User: What surface does this 85-residue minibinder cover on its target, a bacterial dinitrogenase iron-molybdenum cofactor biosynthesis domain-containing protein?

Target: MKIAVTATGTTPESPLDARFGRAAYFLVFDPDTKTWETVENTQNLNAAQGAGIQSAQNVIRSGARFVITGGHCGPKAFEVLRVAGVNVYSSDAPSVAEALRLFQAGELEWVESADVEGHWA

Starting binder: SSKLEALDVVVSFPNNEEKYEKIRKIIEEMKKEKKIDKKKLVKFFRSYYPSLSDEVAEYTIIFFLIELADDMKQADEMIKQFLAQ

Model: It covers a largely helical patch, where the target's nonpolar Ile60, Val80 and Val83 lie among polar Gln57, Arg61, Lys76 and Glu79, and it reaches Trp120 on a target loop. None of these binders has been made or tested; the structures and binding effects are all predictions. Each trial is compared with the parent, the best design so far.

User: The binder's Asp70 makes a backbone hydrogen bond with target Trp120. Should I worry that Asp70Glu might wreck binding?

Model: No, predicted binding is about the same, and the parent stays. Glu70 keeps the charge and the bond, which probably depends little on side-chain length.

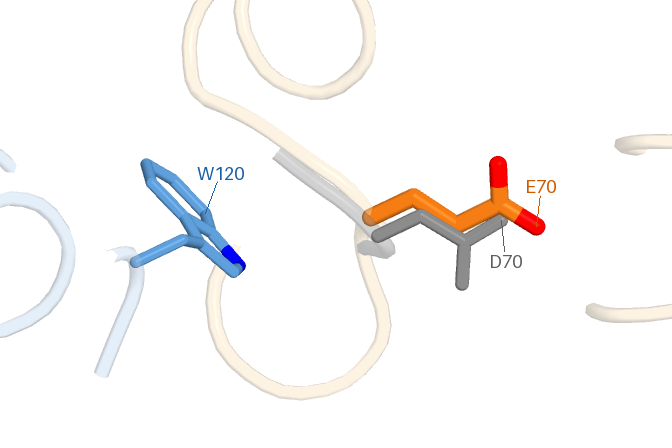
Asp70Glu beside target Trp120, with the old side chain gray, the new one orange and target residues blue. Only one of the repeated predictions is pictured each time, with dashes for its possible hydrogen bonds; a bond that most other predictions lack is treated as absent in the text.

User: Binder Phe63 rests against target Val80 and Val83. Does Phe63Met, with Asp70Asn beside target Trp120, weaken or strengthen the grip?

Model: It is predicted to weaken it greatly, and no reliable bound arrangement emerges. Losing the ring over the valines is a plausible cause, but the two substitutions are not separated.

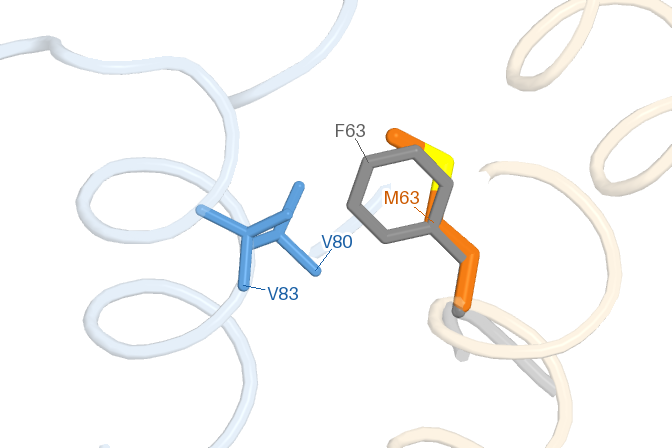
Phe63Met with target Val80 and Val83.

User: Leu4, in the binder's first helix, touches target Ile60 and Arg61. Does Leu4Met impair binding?

Model: Yes, predicted binding is impaired. Met4 keeps both neighbors, but binder Ala69 and Ala75 lose their contacts with target Trp120. Branched leucine may seat the binder better than flexible methionine, though the local contacts don't explain the distant losses.

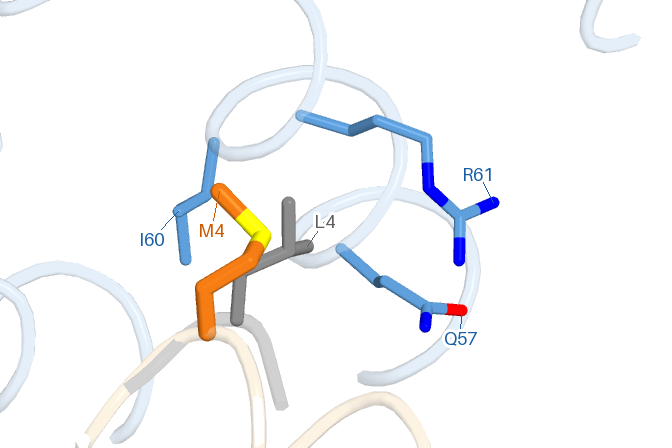
Leu4Met with target Gln57, Ile60 and Arg61.

User: Binder Asp71 grazes target Trp120 from a loop, and Ala75 meets it from the fifth helix. Do Asp71Ser and Ala75Leu together weaken or strengthen binding?

Model: They strengthen predicted binding greatly, and both enter the parent. Ser71 still only grazes the tryptophan, while Leu75 lies against it, probably covering more of the ring than alanine can. Binder Met72 leaves target Pro75, and a like-charge pairing of binder Asp76 with target Glu79 disappears, which may also help.

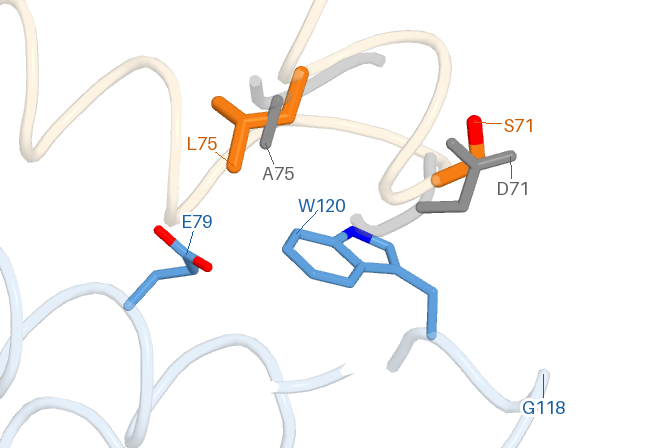
Ala75Leu and Asp71Ser with target Glu79, Gly118 and Trp120.

User: Ile66, in the binder's fourth helix, sits against target Lys76, Glu79 and Val80. Will the target be bound less tightly after Ile66Pro?

Model: Yes, far less tightly by prediction, with no dependable placement of the binder. Proline lacks the backbone NH that a helix uses, so it likely distorts this one while also removing isoleucine's contacts.

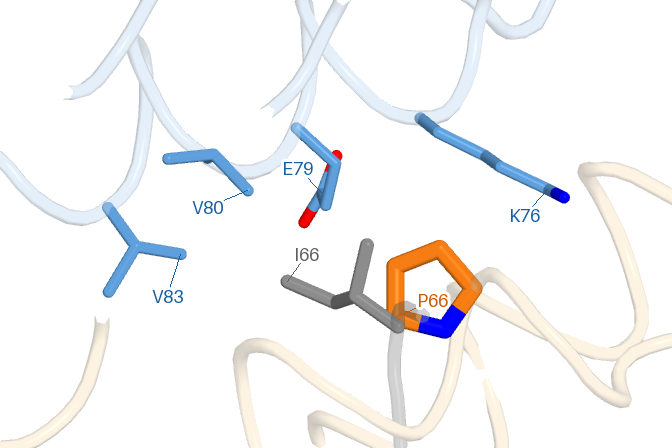
Ile66Pro with target Lys76, Glu79, Val80 and Val83.

User: Pro14, in the binder's first helix, has no consistent contact with the target. I'm worried Pro14Leu might wreck binding. Should I be?

Model: No, it is predicted to enhance binding, and it is carried forward. Leu14 brushes target Gln49, Gly50 and Ile53, and binder Tyr20 now meets that glutamine. With such light contacts, some of the gain may come from a more regular helix.

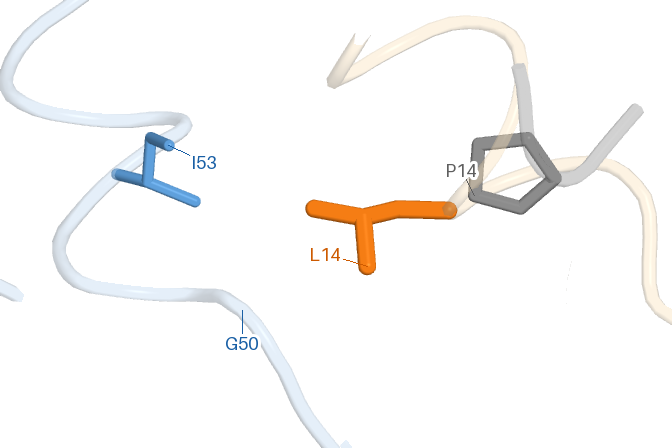
Pro14Leu with target Gly50 and Ile53.

User: Binder Lys3 touches target Val83 and Ala84 and hydrogen-bonds to the valine's backbone. Does Lys3Pro, with Ser71Asp at the edge of target Trp120, loosen or tighten the grip?

Model: Neither, the modelled grip is essentially unchanged, so the parent stands. Pro3 keeps only target Ala84, and binder Tyr20 loses target Gln49. Proline is probably tolerated this near the start of a helix. Restoring Asp71 at no evident cost also suggests, without isolating it, that Leu75 supplies the earlier gain.

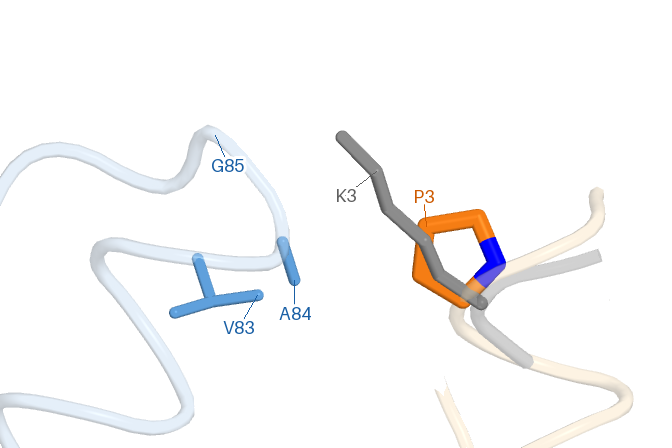
Lys3Pro with target Val83, Ala84 and Gly85.

User: Binder Leu7 nestles among target Ile53, Gln57, Ile60 and Val80, and binder Glu67 has a backbone hydrogen bond to target Lys76. Do Leu7Lys and Glu67Asp impair binding?

Model: Yes, severely in the prediction, which gives no trustworthy complex. Burying lysine's charge in a mostly nonpolar site is a likely cause, although aspartate, a poor helix former, may contribute.

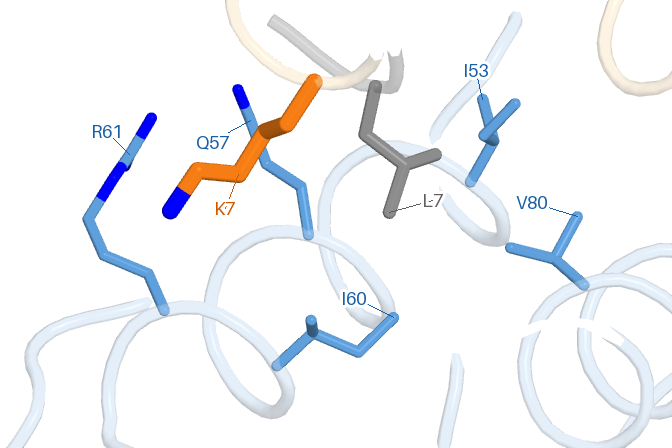
Leu7Lys, overlaid on the parent's pose, with target Ile53, Gln57, Ile60, Arg61 and Val80.

User: Binder Val10 contacts target Ile53. Does Val10Trp weaken or strengthen binding?

Model: It weakens computed binding sharply. Trp10 reaches target Ile53 and Gln54, and binder Glu67 also meets that isoleucine. However, binder Leu7 loses it, and binder Val11 loses target Gln54 and Gln57. The large ring seems to push its neighbors off the surface.

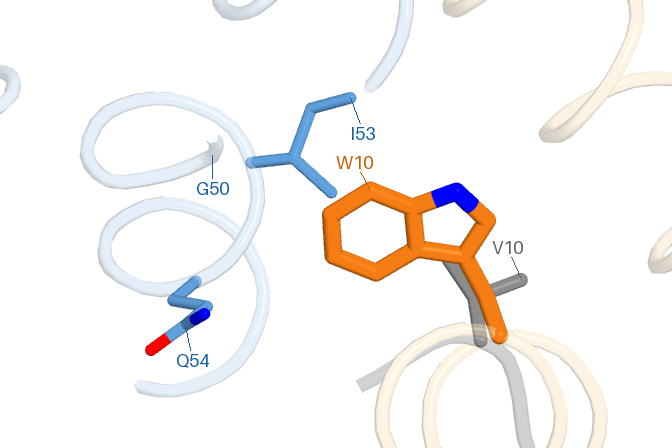
Val10Trp with target Gly50, Ile53 and Gln54.

User: Will the target be held less tightly if Leu7Lys, in that same nonpolar site, is paired with Leu75Gly, where leucine lies on target Trp120?

Model: Yes, the predicted hold is far weaker, with no credible binding geometry. Both variants carrying Lys7 fare badly, which points toward the buried charge, but glycine also strips away a contact surface and may loosen the fifth helix.

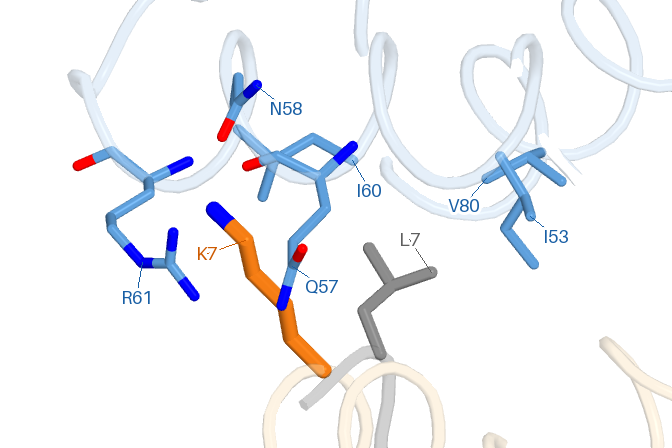
Leu7Lys, overlaid on the parent's pose, among target Ile53, Gln57, Ile60 and Val80.

User: Binder Tyr59 leans on target Val83. Should I fear for binding with Tyr59Asp?

Model: No, it seems to leave predicted binding alone, and the parent is kept. Asp59 has no lasting contact, binder Lys3 loses its hydrogen bond to target Val83, binder Ile62 leaves that valine, and binder Leu4 leaves target Ile60. This edge of the interface appears forgiving.

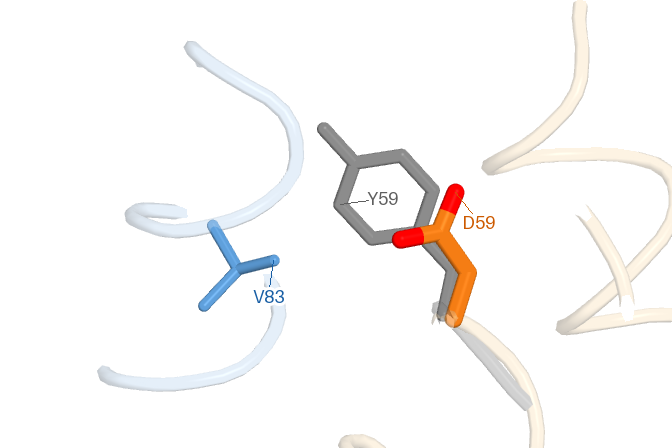
Tyr59Asp with target Val83.

User: Binder Glu67 has that backbone bond to target Lys76. Does Glu67Ile weaken or strengthen the grip?

Model: Neither, the computed grip is much the same, and Glu67 stays. Ile67 keeps the bond and, along with binder Leu14, settles against target Ile53. Binder Leu7, Val11 and Tyr20 lose target Ile53, Gln54 and Gln49 respectively, so gains and losses may cancel.

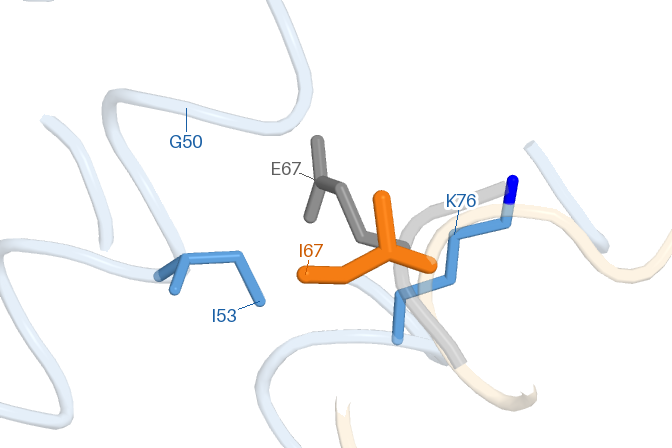
Glu67Ile with target Gly50, Ile53 and Lys76.

User: Binder Asn15 only skims target Gln54. Does Asn15Tyr impair binding?

Model: No, predicted binding is left intact, with no change of parent. Tyr15 lies against the glutamine and hydrogen-bonds to it, but such a bond may do little more than replace one to water.

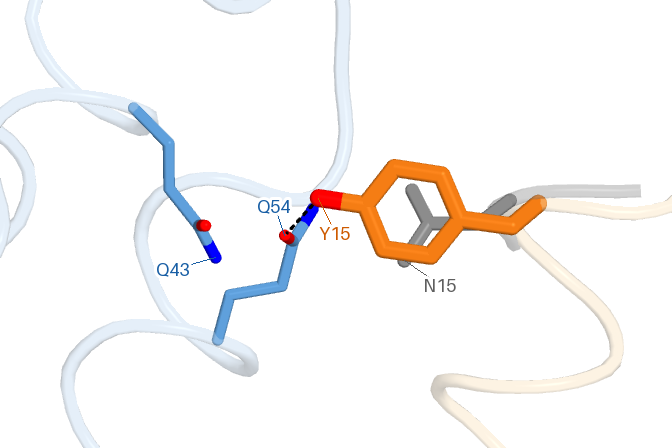
Asn15Tyr with target Gln43 and Gln54.

User: Tyr20, in the binder's second helix, rests on target Gln49. Does Tyr20Leu weaken or strengthen binding?

Model: Neither, modelled binding is steady, and Tyr20 remains. Leu20 hardly reaches the glutamine, suggesting that this contact contributes little.

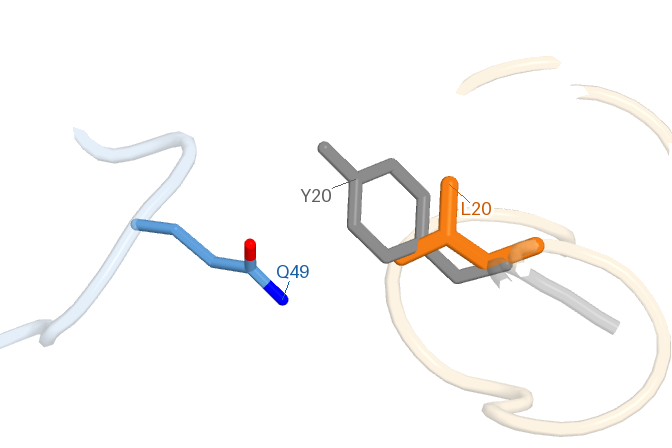
Tyr20Leu with target Gln49.

User: Binder Asp8 hydrogen-bonds to target Gln57 and forms a salt bridge with Arg61, while binder Met72 touches target Glu79 and Trp120. Will binding be less tight after Asp8Leu and Met72Phe?

Model: Yes, it is predicted to be less tight. Leu8 loses both polar interactions, though binder Leu7 gains a backbone hydrogen bond to target Gln57. Phe72 leaves target Glu79 and spreads over Pro75, Ala114, Asp115, Val116 and Trp120. The lost polar pairing may outweigh that wider coverage, but neither substitution is seen alone.

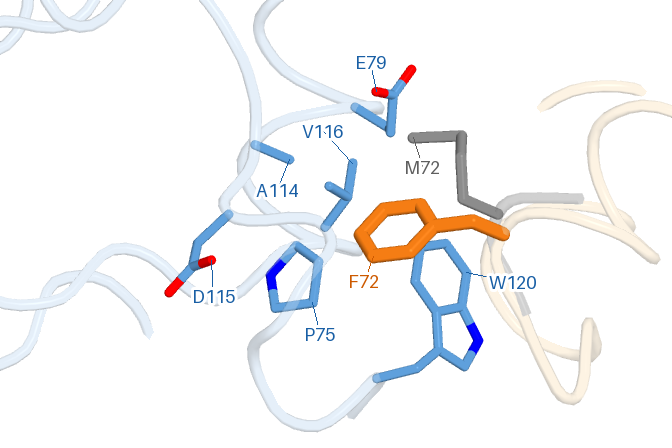
Met72Phe with target Pro75, Glu79, Ala114, Asp115, Val116 and Trp120.

User: Binder Ile66 meets target Lys76, Glu79 and Val80, and binder Leu75 meets target Trp120. Should I worry about Ile66Trp with Leu75Met?

Model: Yes, binding is predicted to worsen greatly. Met75 keeps its partner, while Trp66 trades target Lys76 for Val83. Binder Glu67 gains a hydrogen bond to the backbone of target Gly50, but binder Lys3 loses its bond to target Val83, binder Ile62 leaves that valine, and binder Met72 leaves target Glu79. Crowding by Trp66 is plausible, though Met75 may share the blame.

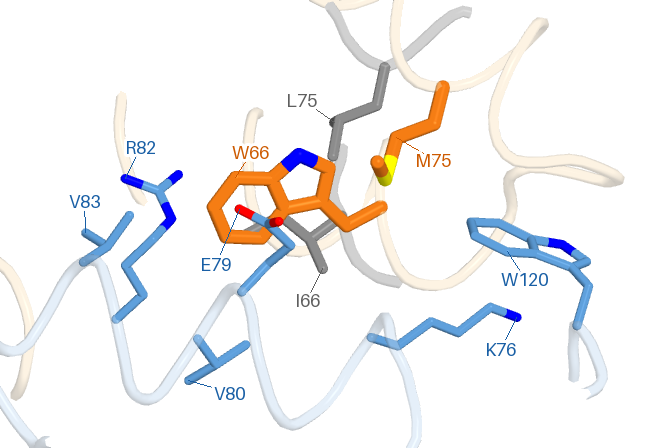
Ile66Trp and Leu75Met with target Lys76, Glu79, Val80, Val83 and Trp120.

User: Binder Val11 lies against target Gln54 and Gln57. Does Val11Thr weaken or strengthen the grip?

Model: Neither, the expected grip is essentially unchanged, and the parent holds. Threonine, similar in shape, keeps both contacts and adds a hydrogen bond to target Gln57. Binder Leu4 loses target Ile60, perhaps offsetting any gain.

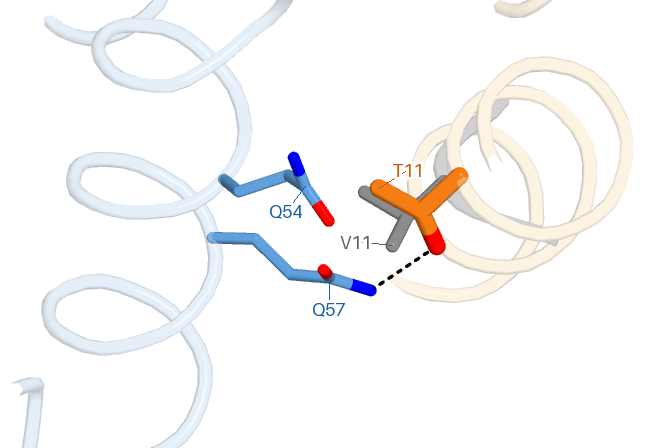
Val11Thr with target Gln54 and Gln57.

User: Does Val11Glu, beside those same glutamines, impair binding?

Model: No, computed binding is about level, and Val11 stays. Glu11 touches target Gln57 and forms a salt bridge with Arg61. Other contacts shuffle: binder Phe63 gains target Ile53, for example, while binder Leu7 loses target Val80. The polar surroundings probably explain this position's tolerance.

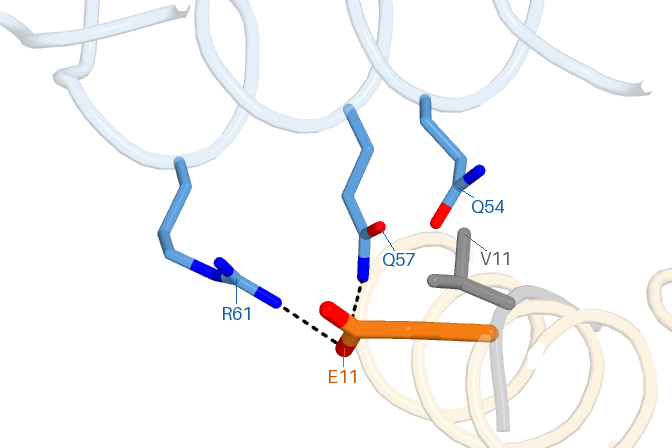
Val11Glu with target Gln54, Gln57 and Arg61.

User: Returning to binder Glu67 and its backbone bond with target Lys76, does Glu67Phe weaken or strengthen binding?

Model: Neither, it is predicted to hold steady, so the parent is retained. Phe67 adds contacts with target Gln49 and Gly50 and, like isoleucine, preserves the bond, which may matter more than the added surface.

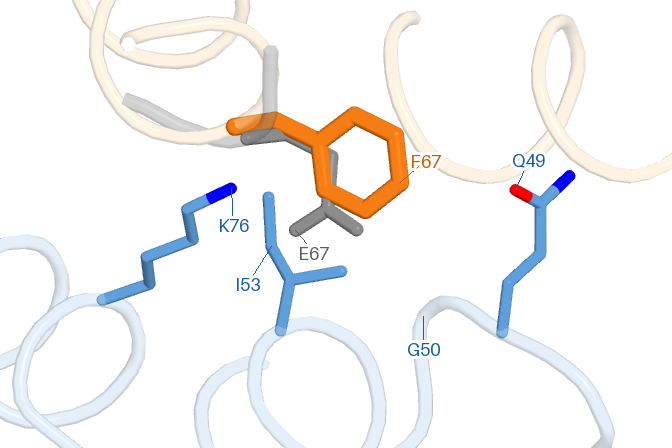
Glu67Phe with target Gln49, Gly50, Ile53 and Lys76.

User: Which design ranks best overall?

Model: The one carrying Pro14Leu, Asp71Ser and Ala75Leu, which is predicted to bind far better than the start and has a confidently modelled interface.

Its sequence is: SSKLEALDVVVSFLNNEEKYEKIRKIIEEMKKEKKIDKKKLVKFFRSYYPSLSDEVAEYTIIFFLIELADSMKQLDEMIKQFLAQ

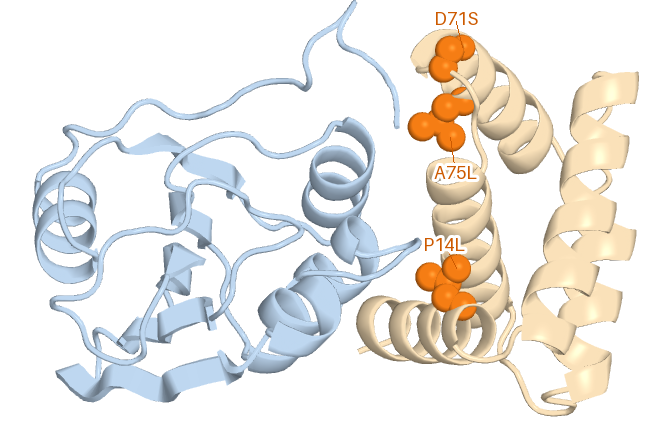
The whole final complex, with the target pale blue, the binder pale orange and the side chains that differ from the start as orange spheres.

User: What does this target want from a binder?

Model: The predictions favor a closely fitted nonpolar center, with binder Leu4, Leu7 and a small Val10 along the target helix bearing Ile53 and Ile60, and binder Phe63 and Ile66 over the helix bearing Val80. They also favor binder Leu75 against target Trp120, binder Asp8 paired with target Gln57 and Arg61, and leucine over proline at binder position 14. The evidence for positions 7, 8, 63 and 75 comes from paired substitutions, so it is less certain.

Binder positions 3, 11, 15, 20, 59, 67 and 70 each accept some change, but extra contacts there bring no clear predicted gain. The predictions argue against charge in the nonpolar center, tryptophan where a smaller side chain already fits, and proline or glycine within the contacting helices.